Minibinder designs against a DUF4440 domain-containing protein from Calidithermus

A loop glycine, with no side chain to cover its backbone, lay directly under the second helix of a 73-residue minibinder. It belonged to the target, a DUF4440 domain-containing protein from Calidithermus, whose site also took in neighbouring strands, loops and a helical stretch. All structures here were predicted, and every outcome rested on a model's scoring of the interface, untested by experiment.

Target sequence: MSPKDAVLRAALERSAALVKGDREALERLLHPNFTYINAGGARMNLEEYLQTYVSLGDMRWEQQELDQVQIEFYGDTAVLTARLHDRATHQGRVFEAYFQTTQVYVHTPQGWRCVAAQTTQAPQE

Starting binder: KKIEEMTREELIEAIIEDLKDLRERIEENASYLAEKIKEGKENDPDTNAAVMNYEIAIEVITRRINKYLKQLQ

In silico complex, binder last:
């Protein structure tokens, strides 16, 4: 498997784990020092991210699809950019929207792990 | 008062105050858009997504404030 294919697979598995609510998969796919910034401007560490999007049950992911994926390598680091098409329910309210994301992956003995990500809102269509 | 002269408690209280200020600014944005949605003026998918992400950010900041408050106990 090429390094590009491996990073793309890690990104797709991360999104699938969100949809499944699979906290254990996310703990393997995310680096222990993971930092996330959401489109509302909150910075989260790994535990806060998992609590917010998986464990508390306030979020139910129905879909997160990536397209327009670009991946650049800098040694053992990969920078992925993509458009996200998200559909989810938060506290009983459904939203569906497009976002732009940057995700940074580092190569570890356990594979490529996302160490940082930021998401911002994109125009519809 | 300089940072190196502050007690641990004073530093924690300063962090809490900064977090409360940040939360208030995000709450203003969320309240403004939520009110426009209720009035039927800005009820599109982008506005709904923006409100939801502000609400999520408010929840995260609130949990962090509460964690720091427990450290003052």
């Amino acid at each position: 498997m090429s390094p590009k294919d491996a990073v793309l697979r890690a990104a797709l598995e991360r999104s699938a784990a969100l949809v499944k609510g699979d906290r254990e998969a996310l703990e393997r796919l995310l680096h222990p020092n993971f930092t996330y910034i959401n489109a509302g401007g909150a910075r989260m560490n790994l535990e806060e991210y998992l609590q917010t999007y998986v464990s508390l049950g306030d979020m139910r992911w129905e879909q997160q699809e990536l397209d327009q994926v670009q991946i650049e390598f800098y040694g053992d680091t990969a920078v992925l950019t993509a458009r996200l098409h998200d559909r989810a329910t938060h506290q009983g309210r459904v939203f569906e929207a497009y976002f732009q994301t940057t995700q940074v992956y580092v190569h570890t003995p356990q594979g490529w792990r996302c160490v940082a990500a930021q998401t911002t809102q994109a125009p519809q269509e | 008062k300089k940072i190196e002269e502050m007690t641990r408690e004073e530093l924690i209280e300063a962090i809490i105050e900064d977090l409360k200020d940040l939360r208030e600014r995000i709450e203003e944005n969320a309240s403004y858009l939520a009110e426009k949605i209720k009035e039927g003026k800005e009820n599109d998918p982008d506005t709904n997504a923006a409100v939801m992400n502000y609400e999520i950010a408010i929840e995260v900041i609130t949990r962090r404030i509460n964690k720091y408050l427990k450290q003052l106990q």

Binder Tyr54 and Ala57 covered that glycine, target Gly40. Along the same helix, binder Met52, Ile56 and Val60 made a nonpolar stripe, while Asp46, Asn53, Glu55, Glu59, Arg63 and Arg64 supplied polar contacts. Each design was made from, and compared with, the best binder so far, called the incumbent.

1. E59T+R63D was predicted to be severely damaging. In the starting binder, Glu59 hydrogen-bonded to target His90 and Gln91, and Arg63 hydrogen-bonded to target Thr52 while leaning on Leu56. The variant could not be placed reliably. Both replacements were shorter and may have fallen short of those partners, but their effects could not be separated.

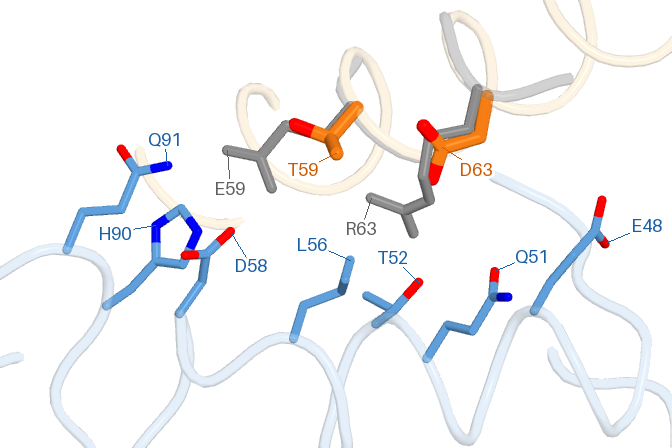
E59T+R63D laid onto the earlier pose, with old side chains in gray, new ones in orange, and target residues including Thr52, Leu56, His90 and Gln91 in blue. These views use one predicted model apiece and draw its polar contacts as dashes; the text goes by what most predictions agree on, which may be fewer bonds.

2. E59S alone sharply reduced predicted binding. Binder Glu59 had sat close to the like charge of target Asp58, which a neutral serine might have relieved, yet no dependable pose emerged. Loss of the bonds to target His90 and Gln91 was a possible cause, at least in this sequence background.

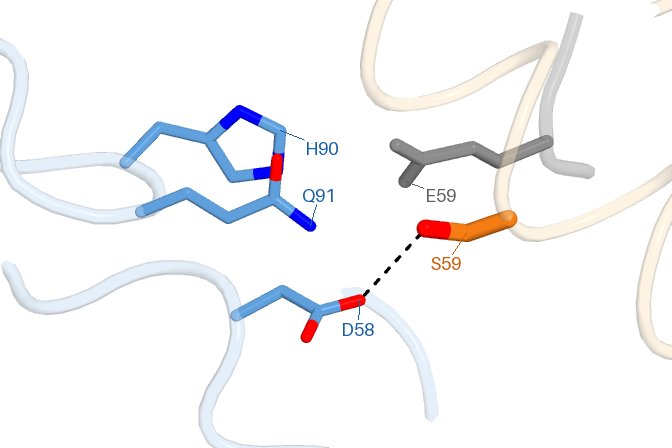
E59S beside target Asp58, His90 and Gln91.

3. I56R+R64W was far inferior by the score. Binder Ile56 had nestled against target Tyr53, Met59 and His90, while Arg64 had formed a salt bridge with target Glu48 and a hydrogen bond to the Arg43 backbone. The design put a charge into a largely nonpolar contact and removed one from an ion pair. With its placement uncertain, either could have been responsible.

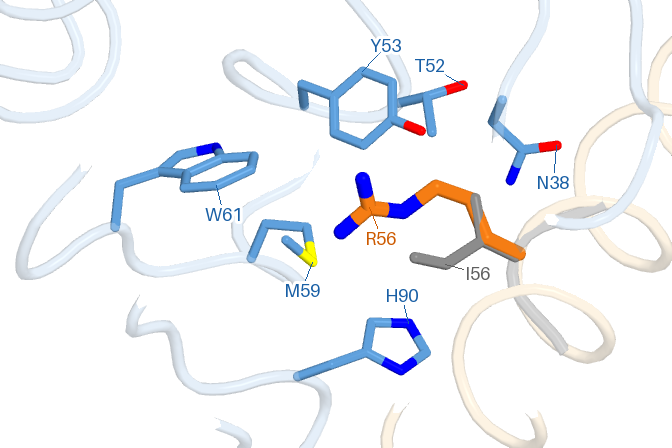
I56R laid onto the earlier pose, near target Tyr53, Met59, Trp61 and His90.

4. E55F+R64L was predicted to diminish binding greatly. Both original residues made salt bridges, binder Glu55 with target Arg93 and binder Arg64 with target Glu48. Hydrophobic side chains could not reproduce these pairings, a plausible reason why the model found no convincing arrangement.

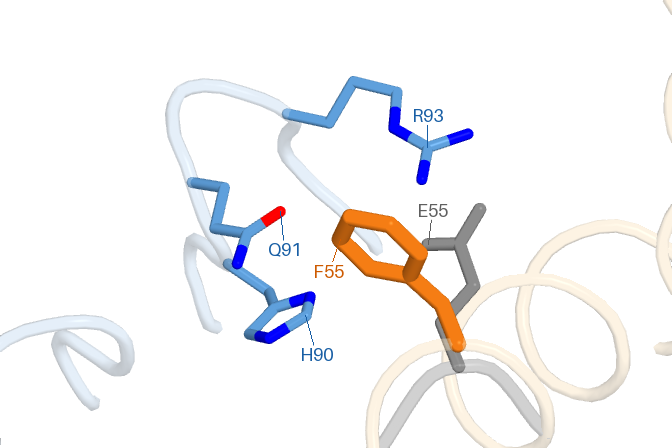
E55F on the earlier pose, with target His90, Gln91 and Arg93.

5. With E59A, predicted binding was again much reduced. A methyl group could not accept the hydrogen bonds that binder Glu59 had shared with target His90 and Gln91. As with serine, removing the charge near target Asp58 was not enough by itself, and the complex was too uncertain to inspect.

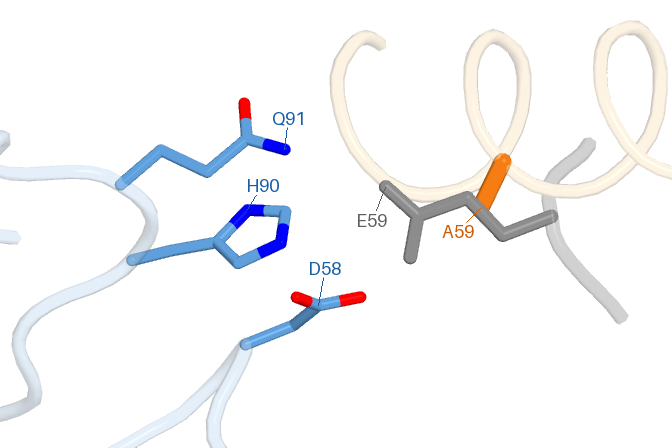
E59A with target Asp58, His90 and Gln91.

6. P45Y+D46E was inferior by the score. Binder Pro45 had only grazed target Glu96, whereas Tyr45 lay against both Val94 and Glu96. Binder Glu46 retained the aspartate's backbone hydrogen bond to target Gln121 and its contact with Gln124. Elsewhere, binder Asn53 gained a hydrogen bond to target Asn38, and binder Arg63 came away from target Leu56. These contacts did not readily explain the decline.

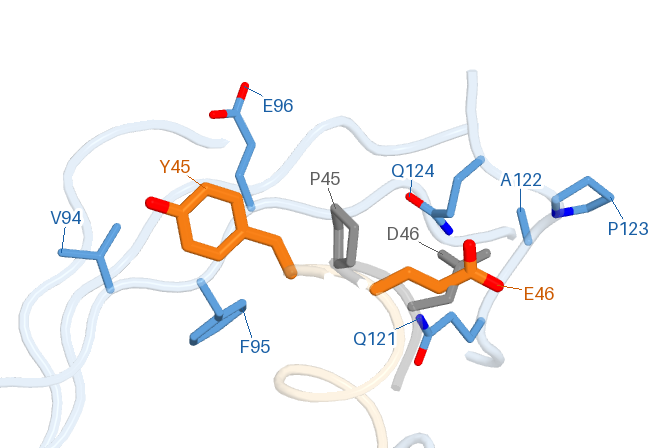
P45Y+D46E near target Val94, Glu96, Gln121 and Gln124.

7. A57L was predicted to be highly damaging. The methyl of binder Ala57 had rested on target Gly40 and Ala42, two small residues that let the helix approach closely. Leucine probably needed more room than this spot offered, though there was no trustworthy pose to confirm a clash.

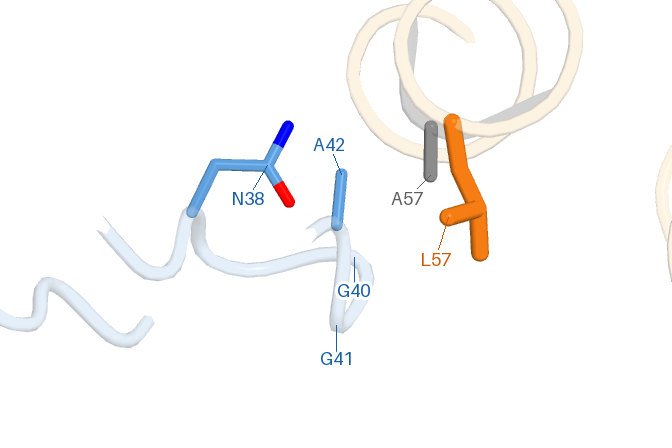
A57L facing target Asn38, Gly40, Gly41 and Ala42.

8. E59H scored far below the incumbent. Histidine could in principle hydrogen-bond to target His90 or Gln91, as binder Glu59 had, but it differed in reach, shape and charge. The prediction did not settle on a binding mode, suggesting that polarity alone was no substitute.

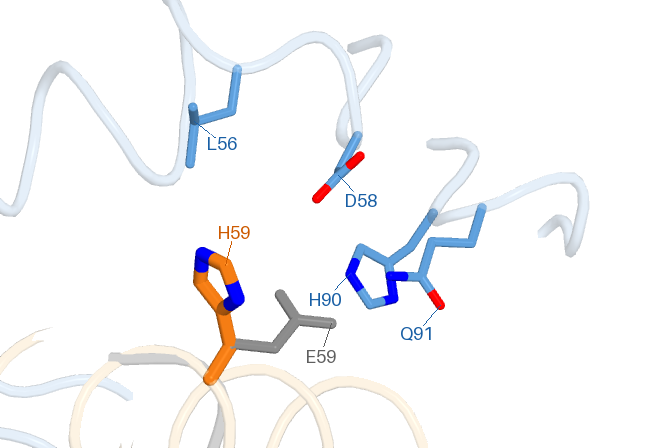
E59H on the earlier pose, among target Leu56, Asp58, His90 and Gln91.

9. A57V strongly reduced predicted binding. Even this modest enlargement over target Gly40 and Ala42 left the binder without a credible placement. Valine branches close to the backbone and suits helices less well than alanine, but crowding was the simpler inference, since it also fitted leucine.

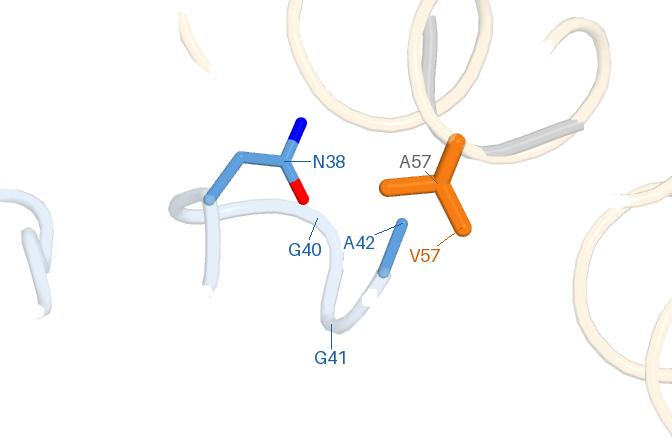
A57V on the earlier pose, over target Asn38, Gly40, Gly41 and Ala42.

10. I56R+E59M was predicted to diminish binding severely. Arginine again replaced the binder isoleucine that met target Tyr53, Met59 and His90, while methionine removed the carboxylate bonded to target His90 and Gln91. No new contacts could be read with confidence, and neither change could be singled out.

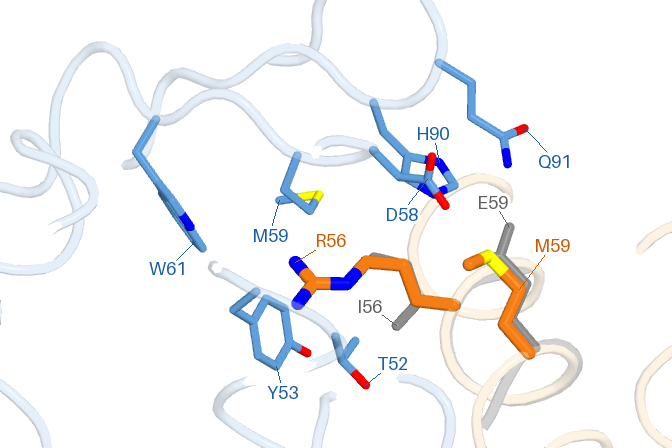
I56R+E59M on the earlier pose, near target Tyr53, Asp58, Met59, His90 and Gln91.

11. V60W was greatly inferior by the score, so the starting binder remained the incumbent. Binder Val60 had fitted among target Ala42, Met44 and Thr52. An indole ring was probably too large for that recess, although the variant's position was unresolved.

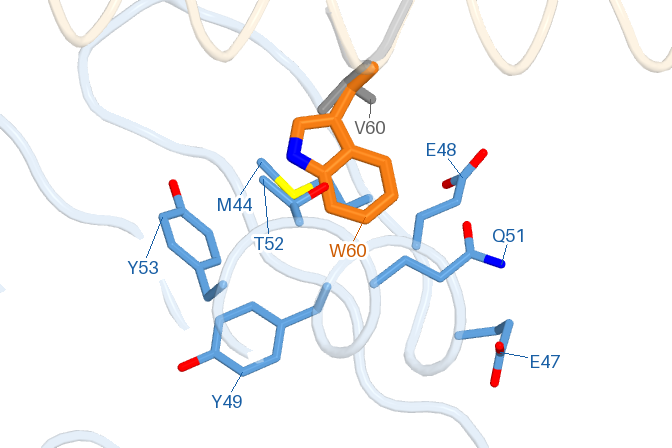
V60W on the earlier pose, near target Met44, Glu48, Thr52 and Tyr53.

12. E27D+E59A greatly improved predicted binding, and both changes were carried forward. Binder residue 27, in the first helix, had no persistent target contact as either glutamate or aspartate. Ala59 had none either, giving up the bonds to target His90 and Gln91 along with the repulsion from Asp58. Elsewhere, binder Arg25 gained a hydrogen bond to the target Gly40 backbone and a contact with Gly41, binder Asn48 met target Phe95, and binder Arg63 left target Leu56. Because E59A alone had fared badly in design 5, E27D made the difference in the presence of Ala59. It may have adjusted how the first helix presented Arg25, but the contacts did not establish a mechanism, and E27D was never tested alone.

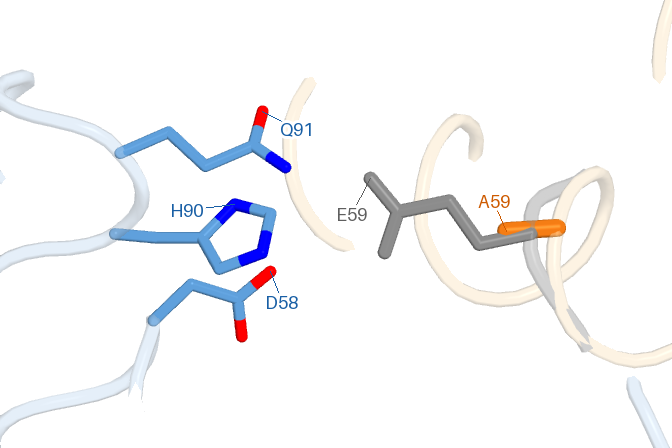
E59A next to target Asp58, His90 and Gln91.

13. A30N was predicted to be advantageous and joined E27D+E59A in the incumbent. Neither alanine nor asparagine at this first-helix position made lasting contact with the target. The contacts therefore left the gain unexplained, though an indirect effect on the binder's own structure was possible.

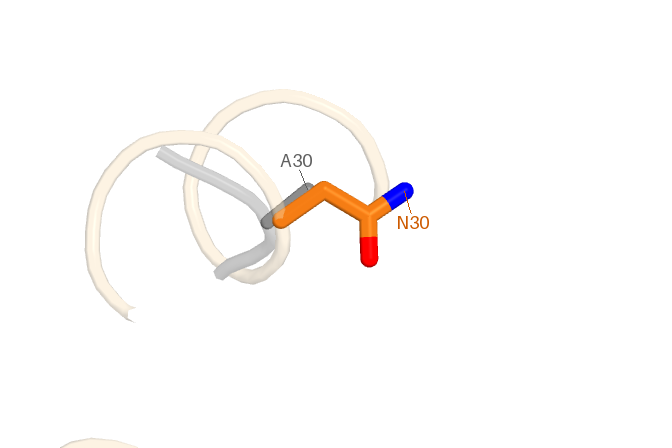
A30N on the binder, with no target residue close enough to be drawn.

14. A49E+I61Q was far inferior to the new incumbent by the score. Binder Ala49 had touched target Phe95, whereas Glu49 lay against Ala97 and Phe99, placing a charge beside nonpolar side chains. Binder Ile61 had rested on target Ala42, but Gln61 found no regular partner. The backbone hydrogen bond from binder Ala50 to target Gln121 also disappeared, as did the contact of binder Val60 with target Ala42. Making two nonpolar contacts polar probably loosened the fit, with each change's share unknown.

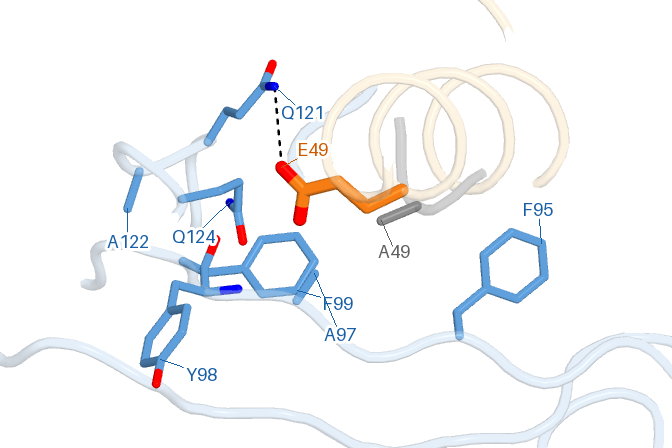
A49E among target Phe95, Ala97, Phe99 and Gln121.

15. D46Q+A57Q was predicted to be very damaging. In the incumbent, binder Asp46 hydrogen-bonded through its backbone to target Gln121 and also bonded to the Gln124 backbone, while Gln46 merely touched Gln124. Binder Gln57 bonded to the target Gly40 backbone and contacted Gly41 and Ala42, but binder Arg25 lost its hold on both glycines, and binder Ala50 lost its bond to target Gln121. Glutamine may have displaced Arg25, consistent with the crowding inferred at position 57, although D46Q could also have contributed.

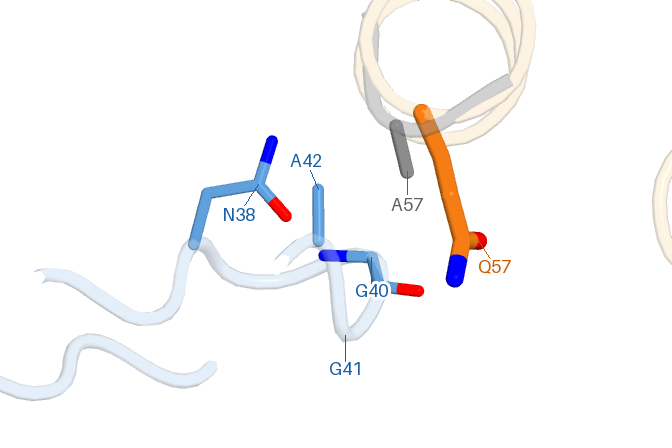
A57Q against target Asn38, Gly40, Gly41 and Ala42.

16. I56K reduced predicted binding by a wide margin. Binder Ile56 had been seated against target Tyr53 and His90. Lys56 instead hydrogen-bonded to target Thr52, and the binder adopted a different pose. This single change suggested that the patch favored a compact hydrophobic group over a long cation, in keeping with both designs containing I56R.

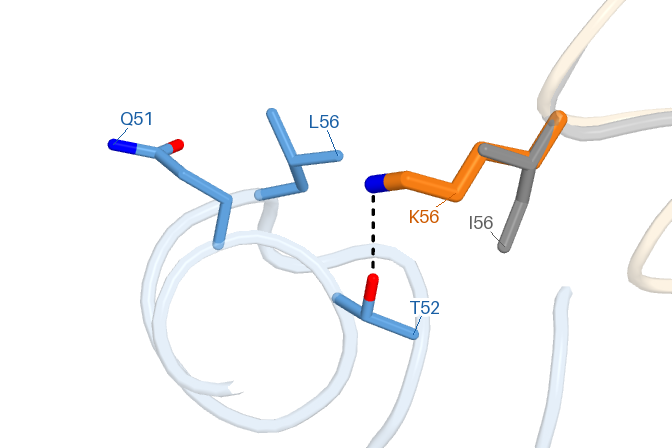
I56K with the old binder laid onto the new pose, beside target Gln51, Thr52 and Leu56.

17. D46T+R64Y was predicted to diminish binding steeply. Binder Thr46 touched target Ala97 and Gln124 but lacked the aspartate's hydrogen bonds. Binder Tyr64 lay against target Glu48 and hydrogen-bonded to it, replacing the salt bridge and the bond to the target Arg43 backbone. Binder Pro45 gained contact with target Glu96, but binder Arg25, Ile56 and Val60 parted from target Gly41, His90 and Thr52, respectively. Altering polar anchors at both ends of the interface may together have unsettled the packing between them.

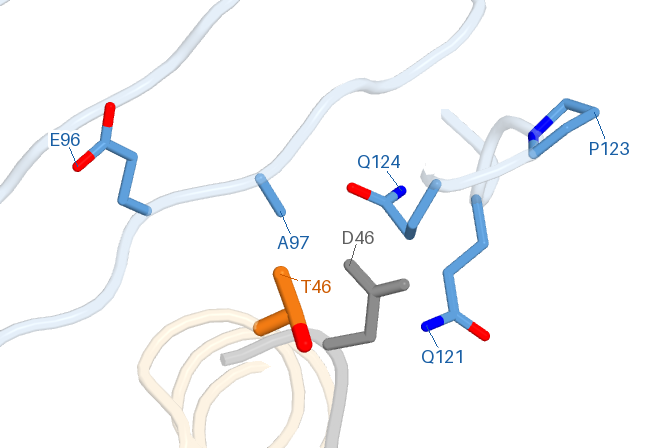
D46T near target Glu96, Ala97, Gln121, Pro123 and Gln124.

The best binder overall was design 13, carrying E27D+A30N+E59A. It was far superior to the start by the score, and its interface was predicted with confidence.

Final binder: KKIEEMTREELIEAIIEDLKDLRERIDENNSYLAEKIKEGKENDPDTNAAVMNYEIAIAVITRRINKYLKQLQ

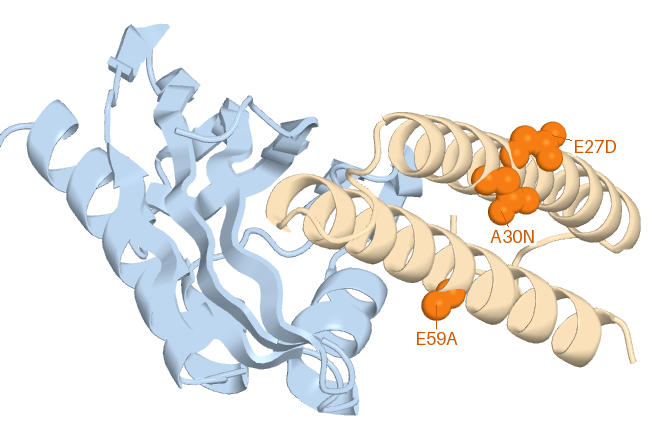
The whole final complex, with the target in pale blue, the binder in pale orange, and the side chains of E27D+A30N+E59A as orange spheres.

Against this target, the predictions favored a helix lying close over the Gly40 loop, with a very small side chain at binder position 57. Around it they favored moderately sized hydrophobic residues: binder Ile56 against target Tyr53 and His90, and binder Val60 among target Ala42, Met44 and Thr52. Binder Ala49, Met52, Tyr54 and Ile61 extended that packing, though none was tested individually.

The preferred polar anchors were binder Asp46 at target Gln121 and Gln124, and binder Arg64 at target Glu48 and Arg43, with the caveat that both were changed only in pairs. Binder Arg25 bonded to the target Gly40 backbone, while binder Asn48, Asn53 and Arg63 bonded to target Arg93, Asn38 and Thr52, respectively. Positions without steady contacts mattered too: binder Ala59 was favored only once Asp27 accompanied it, and Asn30 added a further gain. The predictions argued against enlarging position 57, placing a bulky ring at 60 or a positive charge at 56, trading away the polar anchors, and replacing Glu59 in isolation.